# Side-chain replacements in a minibinder against a PAS domain-containing protein

The target was a PAS domain-containing protein from Pycnococcaceae.

Target sequence: MSTATPPTSNVRHWARKHAHNSVSDELALALYTRVKGAFVLSDPTLPDTPLVYVSPGFEKMSGYSAAECLGRNCRFLQGPETDQEEVRRIREAVEGKKAVSAHLLNFRKDGEPFINSLHIAPVHSASGSTKFFAGVQLDPGAFVDDSGIAIFRSWSNDVDERRSADFARNSVDLLRTSSHEHSDFPTKERRCHNAILGKIRVTVRTLDIAAMR

Starting binder sequence: MSKREETKRYLKFLIQRLFVKFLRGKRRGNLSKKQFKQIYKDMLKLKKIFLGKGFKLTEMQKSQLKTAKKKVNQ

A model of the two together, with the target as the first chain:
Amino acid sequence: MSTATPPTSNVRHWARKHAHNSVSDELALALYTRVKGAFVLSDPTLPDTPLVYVSPGFEKMSGYSAAECLGRNCRFLQGPETDQEEVRRIREAVEGKKAVSAHLLNFRKDGEPFINSLHIAPVHSASGSTKFFAGVQLDPGAFVDDSGIAIFRSWSNDVDERRSADFARNSVDLLRTSSHEHSDFPTKERRCHNAILGKIRVTVRTLDIAAMR
Amino acid sequence: MSKREETKRYLKFLIQRLFVKFLRGKRRGNLSKKQFKQIYKDMLKLKKIFLGKGFKLTEMQKSQLKTAKKKVNQ
């Protein structure tokens, strides 16, 4: 029974523990090694679209282990003041096999509130059918370059209440004086979502192609 | 999505971020009364802008503002 280990040992132990309840071991290992950040995959062909892959970044962000997340719908992160209009928009997009972005009030396992900058999009098989939905999560208060790495590296230390308040205060002042600098934040956020999503898509497609050979 | 819908969602997001700051402050006990008042003041500024653009508050937004007001008045 493995407990605490070097990163490589943890990857293989994690993959073995979830092989029978998730994506293939090969895909799980490829996602773990190639894609940084907080993200999940869910299976829309199963009832209630359960999670079938959970990244280490998502475990860190949410405070839940992969074992606690797999087989469940992601709604367990929600709480009493989560915006139900945004939840409905997400549900409708998933039903329509469309991408959607939202900012949701979520709660970590210990009850700590956070804003989840969530982008959900279909991930297709090589044949074109929707194989998964990918959910990519960002902390919108963190500075993020187009690689997405800054969010991942800074997430565990993101307890900075000053940054969140200062961000909102600055945005209010910019809205009153000029819109010039307002546009940078949503664009950087979208770029980071798309970078992570793109790596997920390439990884899934690469494994599909390898399996055909 | 239209520019109007994008603006609405962005303003809602900014109000939510301030509310999360407020909630964290309550849980952690690491904010002064003055800091809570400033966060609430900023939420009110964003509310004014939101209403001024013709958007209507949702019940969730009203609940969040009420929660923040109650804490500031303690």

All structures and binding effects described here were predicted by computation, and none was measured.

## Arg9Gln and Leu46Val

The first variant combined Arg9Gln in helix 1 with Leu46Val in helix 2, and it underperformed the starting design in silico. Binder Arg9 had formed a salt bridge with target Glu86, whereas glutamine found no lasting partner. Binder Leu46 had rested against target Val172, but valine only grazed target Phe152. The binder also moved, losing salt bridges to target Asp83 and Arg190. Neither replacement could be blamed alone, and the starting design remained the incumbent, the best design so far.

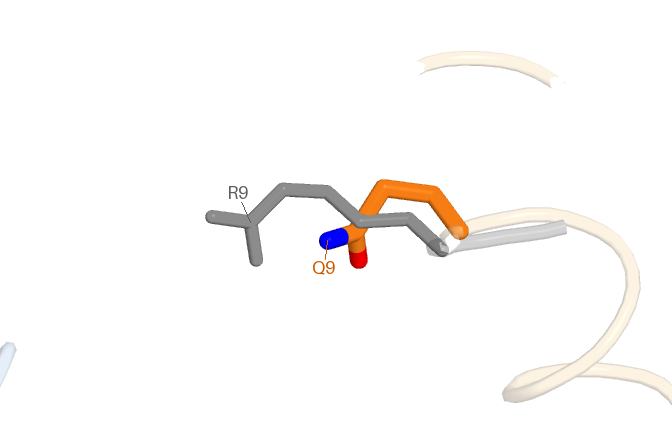
Arg9Gln is shown with the old binder laid onto the new pose, the old side chain gray and the new one orange; target residues, blue in close-ups, lie too far away to appear here. Here and below, any dashes link polar atoms that lie close in one sampled model; the text goes by what most predictions agree on, which may be fewer bonds.

## Arg17Pro

Arg17Pro, in helix 1, was predicted to weaken binding greatly. Arginine had lain against target Ile115 and Phe167, while proline, in an altered pose, merely brushed target Ile115 and Val144. Proline lacks the backbone NH needed for helical hydrogen bonding, so it probably disturbed the main interface helix.

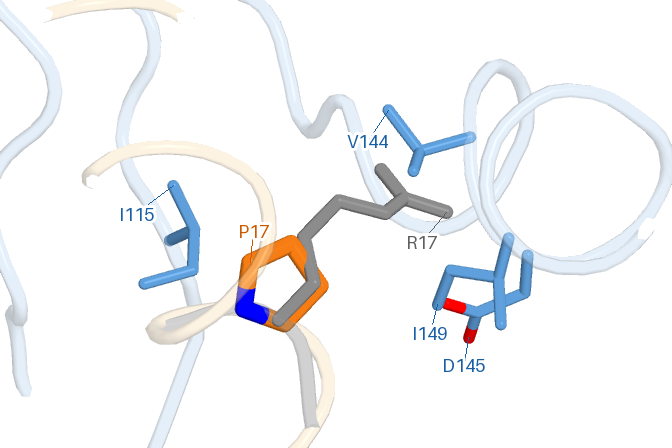
Arg17Pro appears near target Ile115, Val144 and Ile149, with the old binder overlaid on the new pose.

## Arg9Ser

With Arg9Ser alone, the binder underperformed the incumbent in silico. The salt bridge to target Glu86 disappeared, as did the one between binder Glu6 and target Arg190. Both neutral residues tried here had given up Glu86, suggesting that arginine's attraction to it outweighed any repulsion from nearby target Arg89.

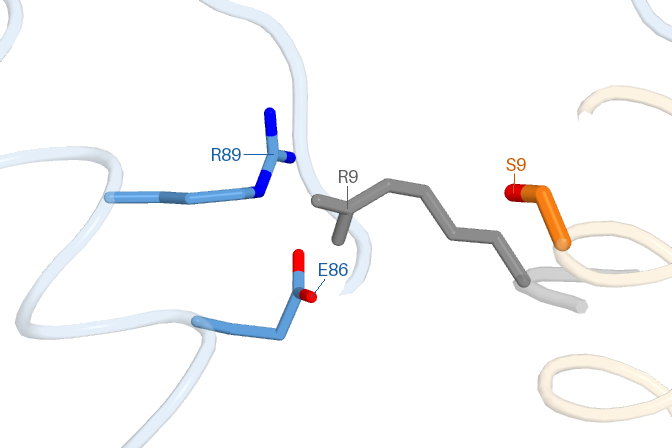
Arg9Ser is shown with target Glu86 and Arg89.

## Lys21Tyr

Lys21Tyr, in helix 1, left predicted binding about the same. Lysine had touched target Ala165, and tyrosine touched neighboring Ser164 instead. The ring apparently traded one modest contact for another, and it was not kept.

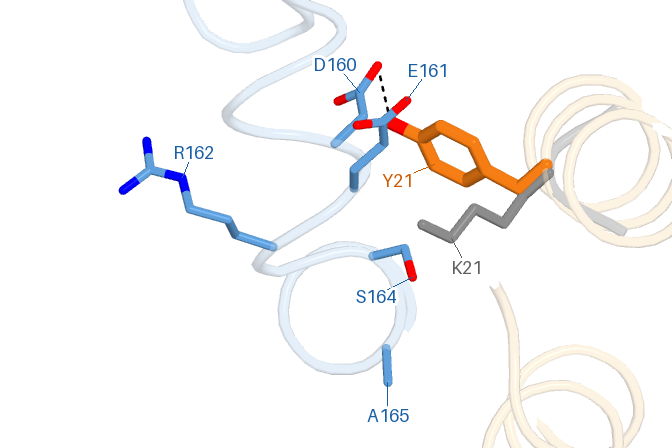
Lys21Tyr is shown beside target Glu161, Ser164 and Ala165.

## Arg17Lys

The Arg17Lys variant roughly matched the incumbent in silico and did not displace it. Although the binder moved, lysine retained the contact with target Ile115, while losing Phe167. Unlike proline, it offered a long, helix-compatible side chain, which may explain the tolerance.

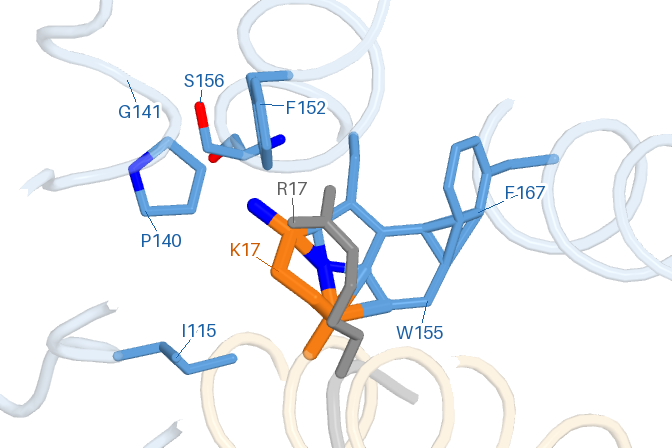
Arg17Lys is shown among target Ile115, Phe152, Trp155 and Phe167.

## Arg17Pro and Ile49Val

Pairing Arg17Pro with Ile49Val in helix 2 sharply weakened predicted binding. In the rearranged complex, proline reached target Ile115, but binder Phe13 lost it. Valine met target Phe167 and Ala168, whereas isoleucine had only skimmed Val172 and Arg176. Proline was the likely cause, having been so damaging alone.

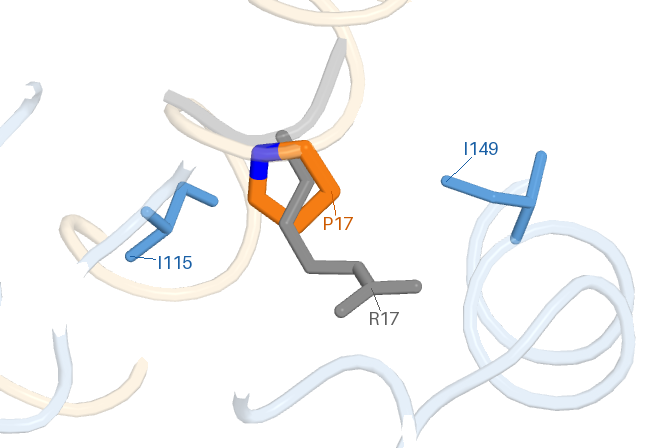
Arg17Pro is shown with target Ile115 and Ile149, the old binder superimposed on the new pose.

## Phe19Tyr

Phe19Tyr, in helix 1, was predicted to strengthen binding. Phenylalanine had already leaned against target Glu81; tyrosine preserved that contact and added a hydrogen bond. A hydroxyl donor suits an acidic neighbor, and this plausibly outweighed the hydrogen bond lost between binder Gln16 and the backbone of target His103 as the pose adjusted. This variant became the incumbent.

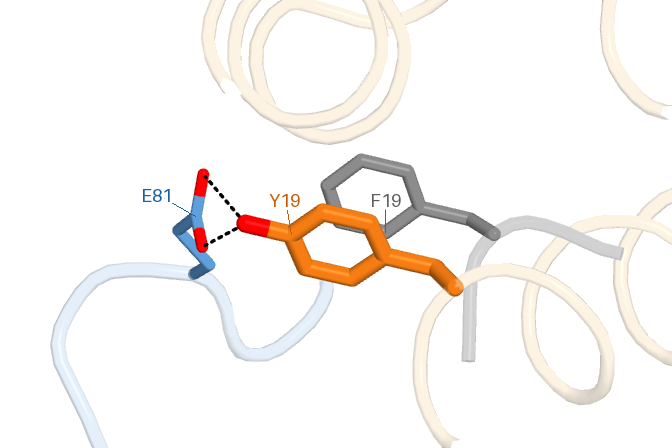
Phe19Tyr is shown next to target Glu81.

## Leu11Ile and Gln16Leu

Two helix 1 replacements, Leu11Ile and Gln16Leu, together outperformed the incumbent in silico. Binder Ile11 settled against target Leu175, which leucine had scarcely reached. Binder Leu16 contacted both His103 and Ile115 on the target's strands, where glutamine had retained only Ile115. The binder also repositioned, bringing its Leu23 against target Leu105. Better nonpolar packing was a reasonable explanation, though the two contributions could not be separated. Both replacements were carried forward.

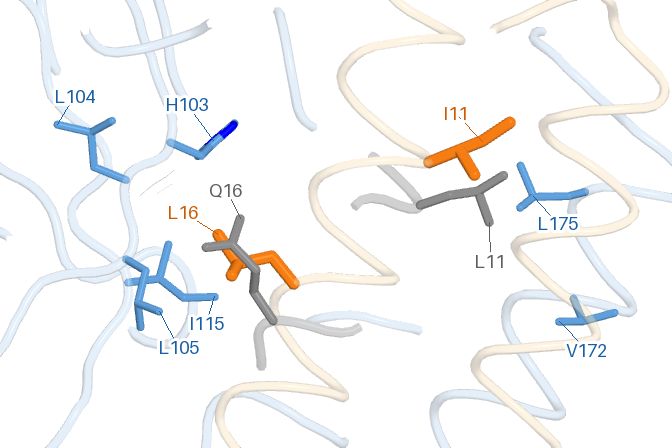
Leu11Ile and Gln16Leu are shown with target His103, Leu105, Ile115 and Leu175.

## Lys21Ala

Predicted binding hardly changed with Lys21Ala, so the incumbent stood. Its lysine had no persistent partner, while alanine touched target Glu161. With both tyrosine and alanine tolerated, binder position 21 seemed to contribute little.

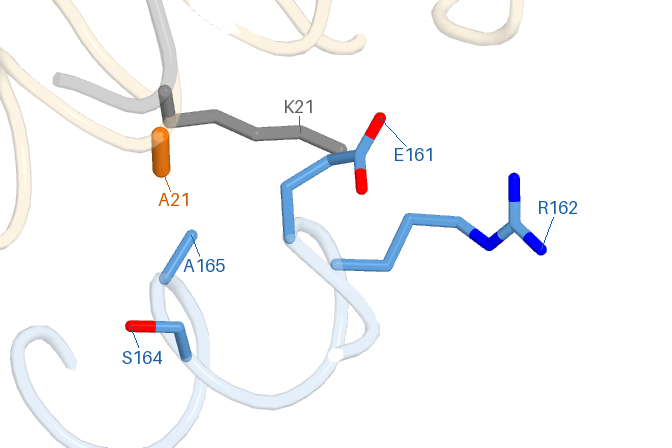
Lys21Ala is shown near target Glu161, Ser164 and Ala165.

## Thr58Ser

Thr58Ser, in the loop before helix 3, performed on a par with the incumbent in silico and was not adopted. Serine lost threonine's packing against target Asp83 but kept the hydrogen bond to it and the contact with target Glu85. The methyl group therefore appeared dispensable.

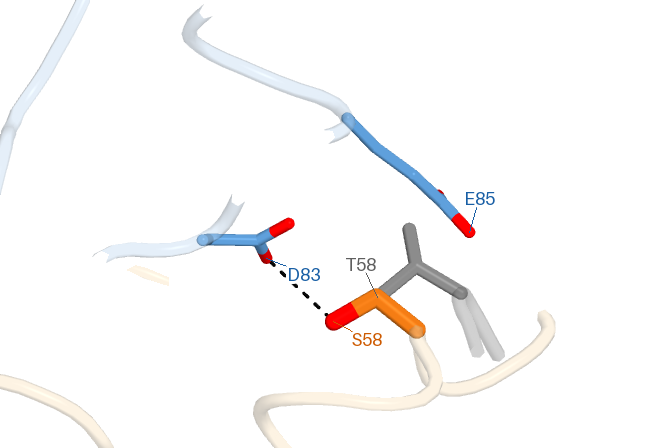
Thr58Ser is shown with target Asp83 and Glu85.

## Arg17Met and Asn30Thr

Combining Arg17Met with the loop replacement Asn30Thr made little difference to predicted binding. In the incumbent, arginine lay against target Ile115, Phe152, Trp155 and Phe167; methionine reached a similar set, exchanging Phe152 for Ser164. Neither residue at binder position 30 engaged the target consistently. Position 17 thus seemed to work through packing more than charge. Neither replacement was kept.

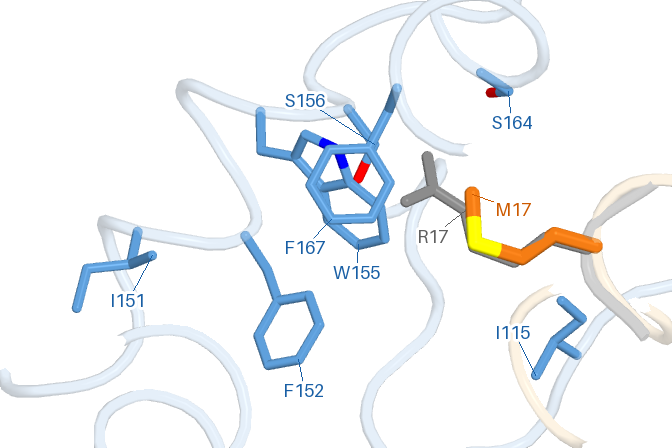
Arg17Met is shown among target Ile115, Trp155, Ser164 and Phe167.

## Leu46Ile

Leu46Ile, in helix 2, was essentially neutral in silico, leaving the incumbent in place. Isoleucine made looser contact with target Val172 than leucine had, and binder Lys45 lost that residue altogether. Close packing there was apparently not essential.

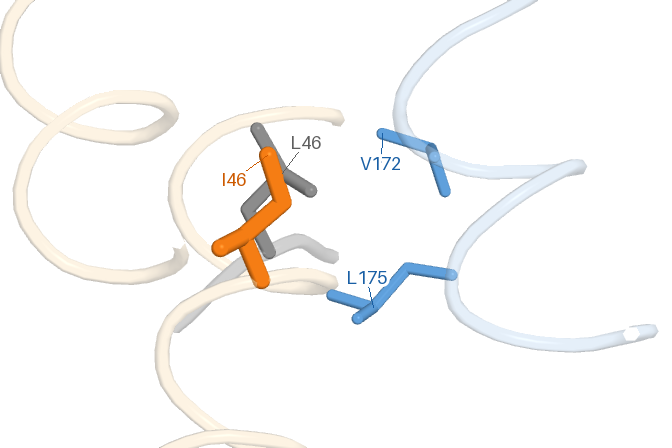
Leu46Ile is shown beside target Val172 and Leu175.

## Tyr10Phe

The helix 1 replacement Tyr10Phe neither clearly strengthened nor weakened predicted binding. Tyrosine had contacted target Leu175 and Phe185, and phenylalanine kept only Phe185. As the binder moved, contacts gained with target Val144 and Phe152 may have offset others lost at Ala168 and Val172. Tyrosine was retained.

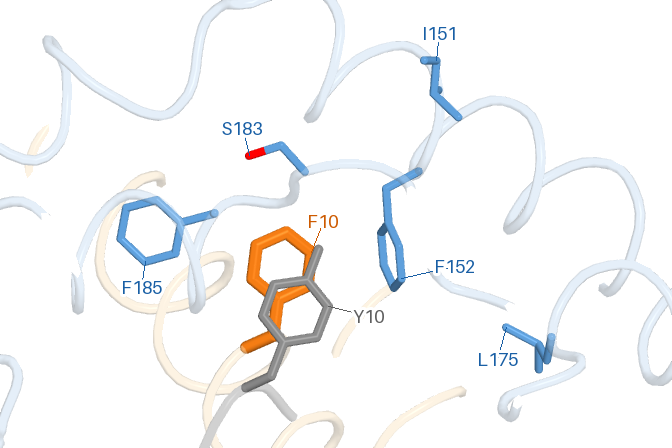
Tyr10Phe is shown with target Phe152, Leu175 and Phe185.

## Leu16Ser and Leu18Met

A variant carrying Leu16Ser and Leu18Met, both in helix 1, underperformed by a wide margin in silico. Binder Leu16 had covered target His103 and Ile115, but serine hardly reached Ile115. Methionine exchanged leucine's contact with target Ala168 for a glancing one with Ser164. In the altered pose, binder Arg17 and Leu23 also lost target Ile115 and Leu105, respectively. A small polar residue at position 16 probably undermined the hydrophobic patch, although Leu18Met could have contributed.

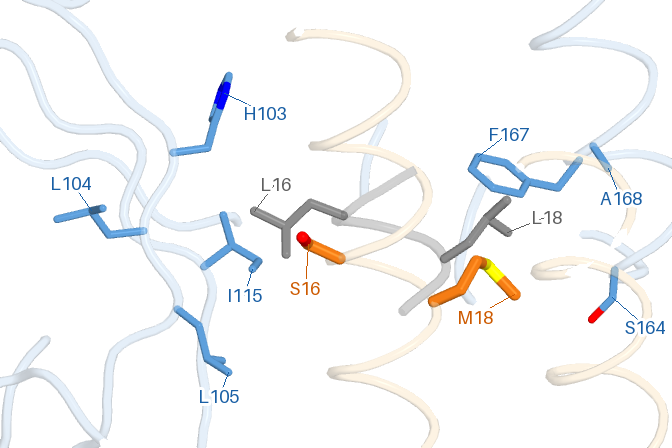
Leu16Ser and Leu18Met are shown with target His103, Ile115, Ser164 and Ala168.

## Met60Ala

Met60Ala, in helix 3, outperformed the incumbent in silico. Methionine had touched target Glu81 and Asp83, whereas alanine touched only Asp83. The binder resettled, however, and its Ser63 gained packing and a hydrogen bond with target Glu81. Removing a bulky nonpolar side chain may have let helix 3 fit this acidic loop better. The variant became the incumbent.

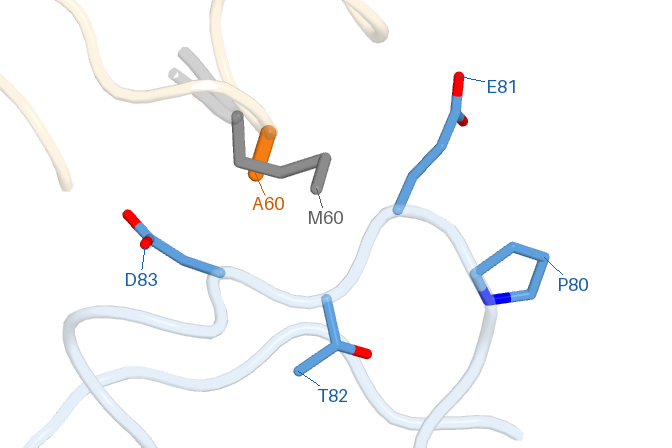
Met60Ala is shown beside target Glu81, Thr82 and Asp83.

## Leu31Arg

Leu31Arg had no appreciable effect on predicted binding and was not kept. Neither side chain at this binder loop position made lasting contact with the target, consistent with the indifference to added charge.

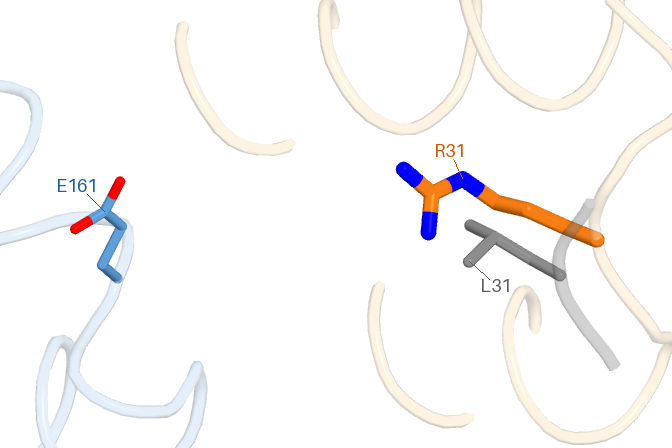
Leu31Arg is shown with target Glu161.

## Phe13Tyr

With Phe13Tyr in helix 1, the binder was about level with the incumbent in silico. Tyrosine preserved the ring's contacts with target His103, Ile115, Pro140 and Phe185 and added Val144. Unlike at binder position 19, the hydroxyl gained no hydrogen bond to the target, perhaps explaining the lack of benefit. Phenylalanine stayed.

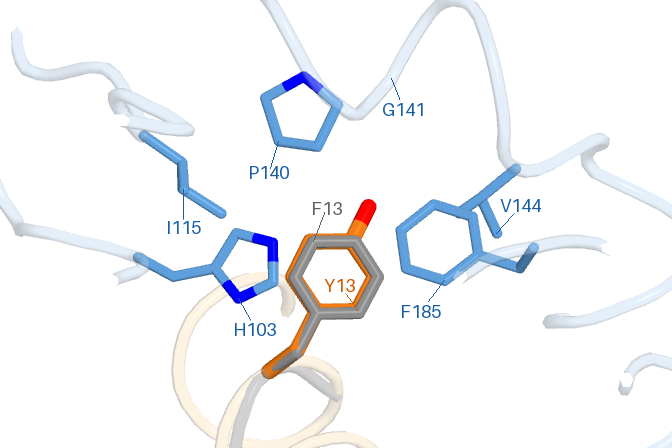
Phe13Tyr appears among target His103, Ile115, Pro140, Val144 and Phe185, with the old binder laid onto the new pose.

## The final design

The best design overall carried Leu11Ile, Gln16Leu, Phe19Tyr and Met60Ala. It far outperformed the starting design in silico, and its interface was predicted with confidence.

Final binder sequence: MSKREETKRYIKFLILRLYVKFLRGKRRGNLSKKQFKQIYKDMLKLKKIFLGKGFKLTEAQKSQLKTAKKKVNQ

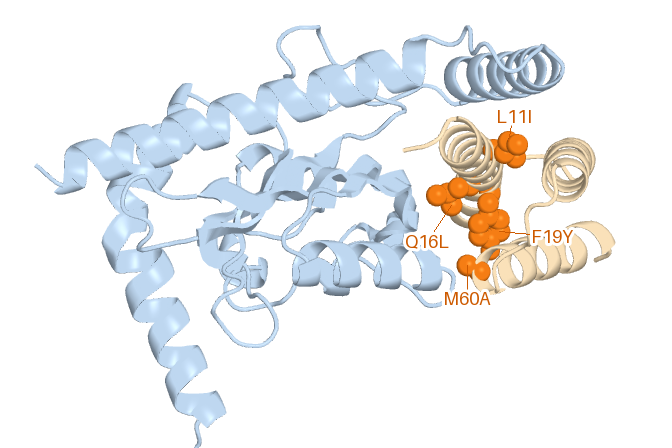
The whole final complex is shown with the target pale blue, the binder pale orange and the side chains that differ from the start as orange spheres.

## What the predictions favored

The predictions favored an unbroken helix 1 presenting hydrophobic side chains to the target's strands. Binder Phe13, Leu16, Val20 and Leu23 covered the patch around target His103, Leu105, Pro113 and Ile115, while binder Tyr10 and Ile11 met target Leu175. Binder position 17 accepted long side chains, charged or not.

Around this patch, the models favored positive charges and hydrogen-bond donors facing acidic residues. Binder Arg9 paired with target Glu86, and binder Lys12 with target Asp83 and Glu86. Binder Arg24, Arg27 and Arg28 formed salt bridges with target Glu112, although among these basic residues only Arg9 was varied. Target Glu81 was best served by tyrosine at binder position 19 and by the polar Ser63, Gln64 and Thr67 of helix 3, with a small residue at position 60. Either threonine or serine at binder position 58 supplied a hydrogen bond to target Asp83.

Binder positions 21, 30 and 31 appeared permissive. The predictions argued against proline at position 17, against removing the positive charge at position 9 and, on the evidence of a paired replacement, against a small polar residue at position 16.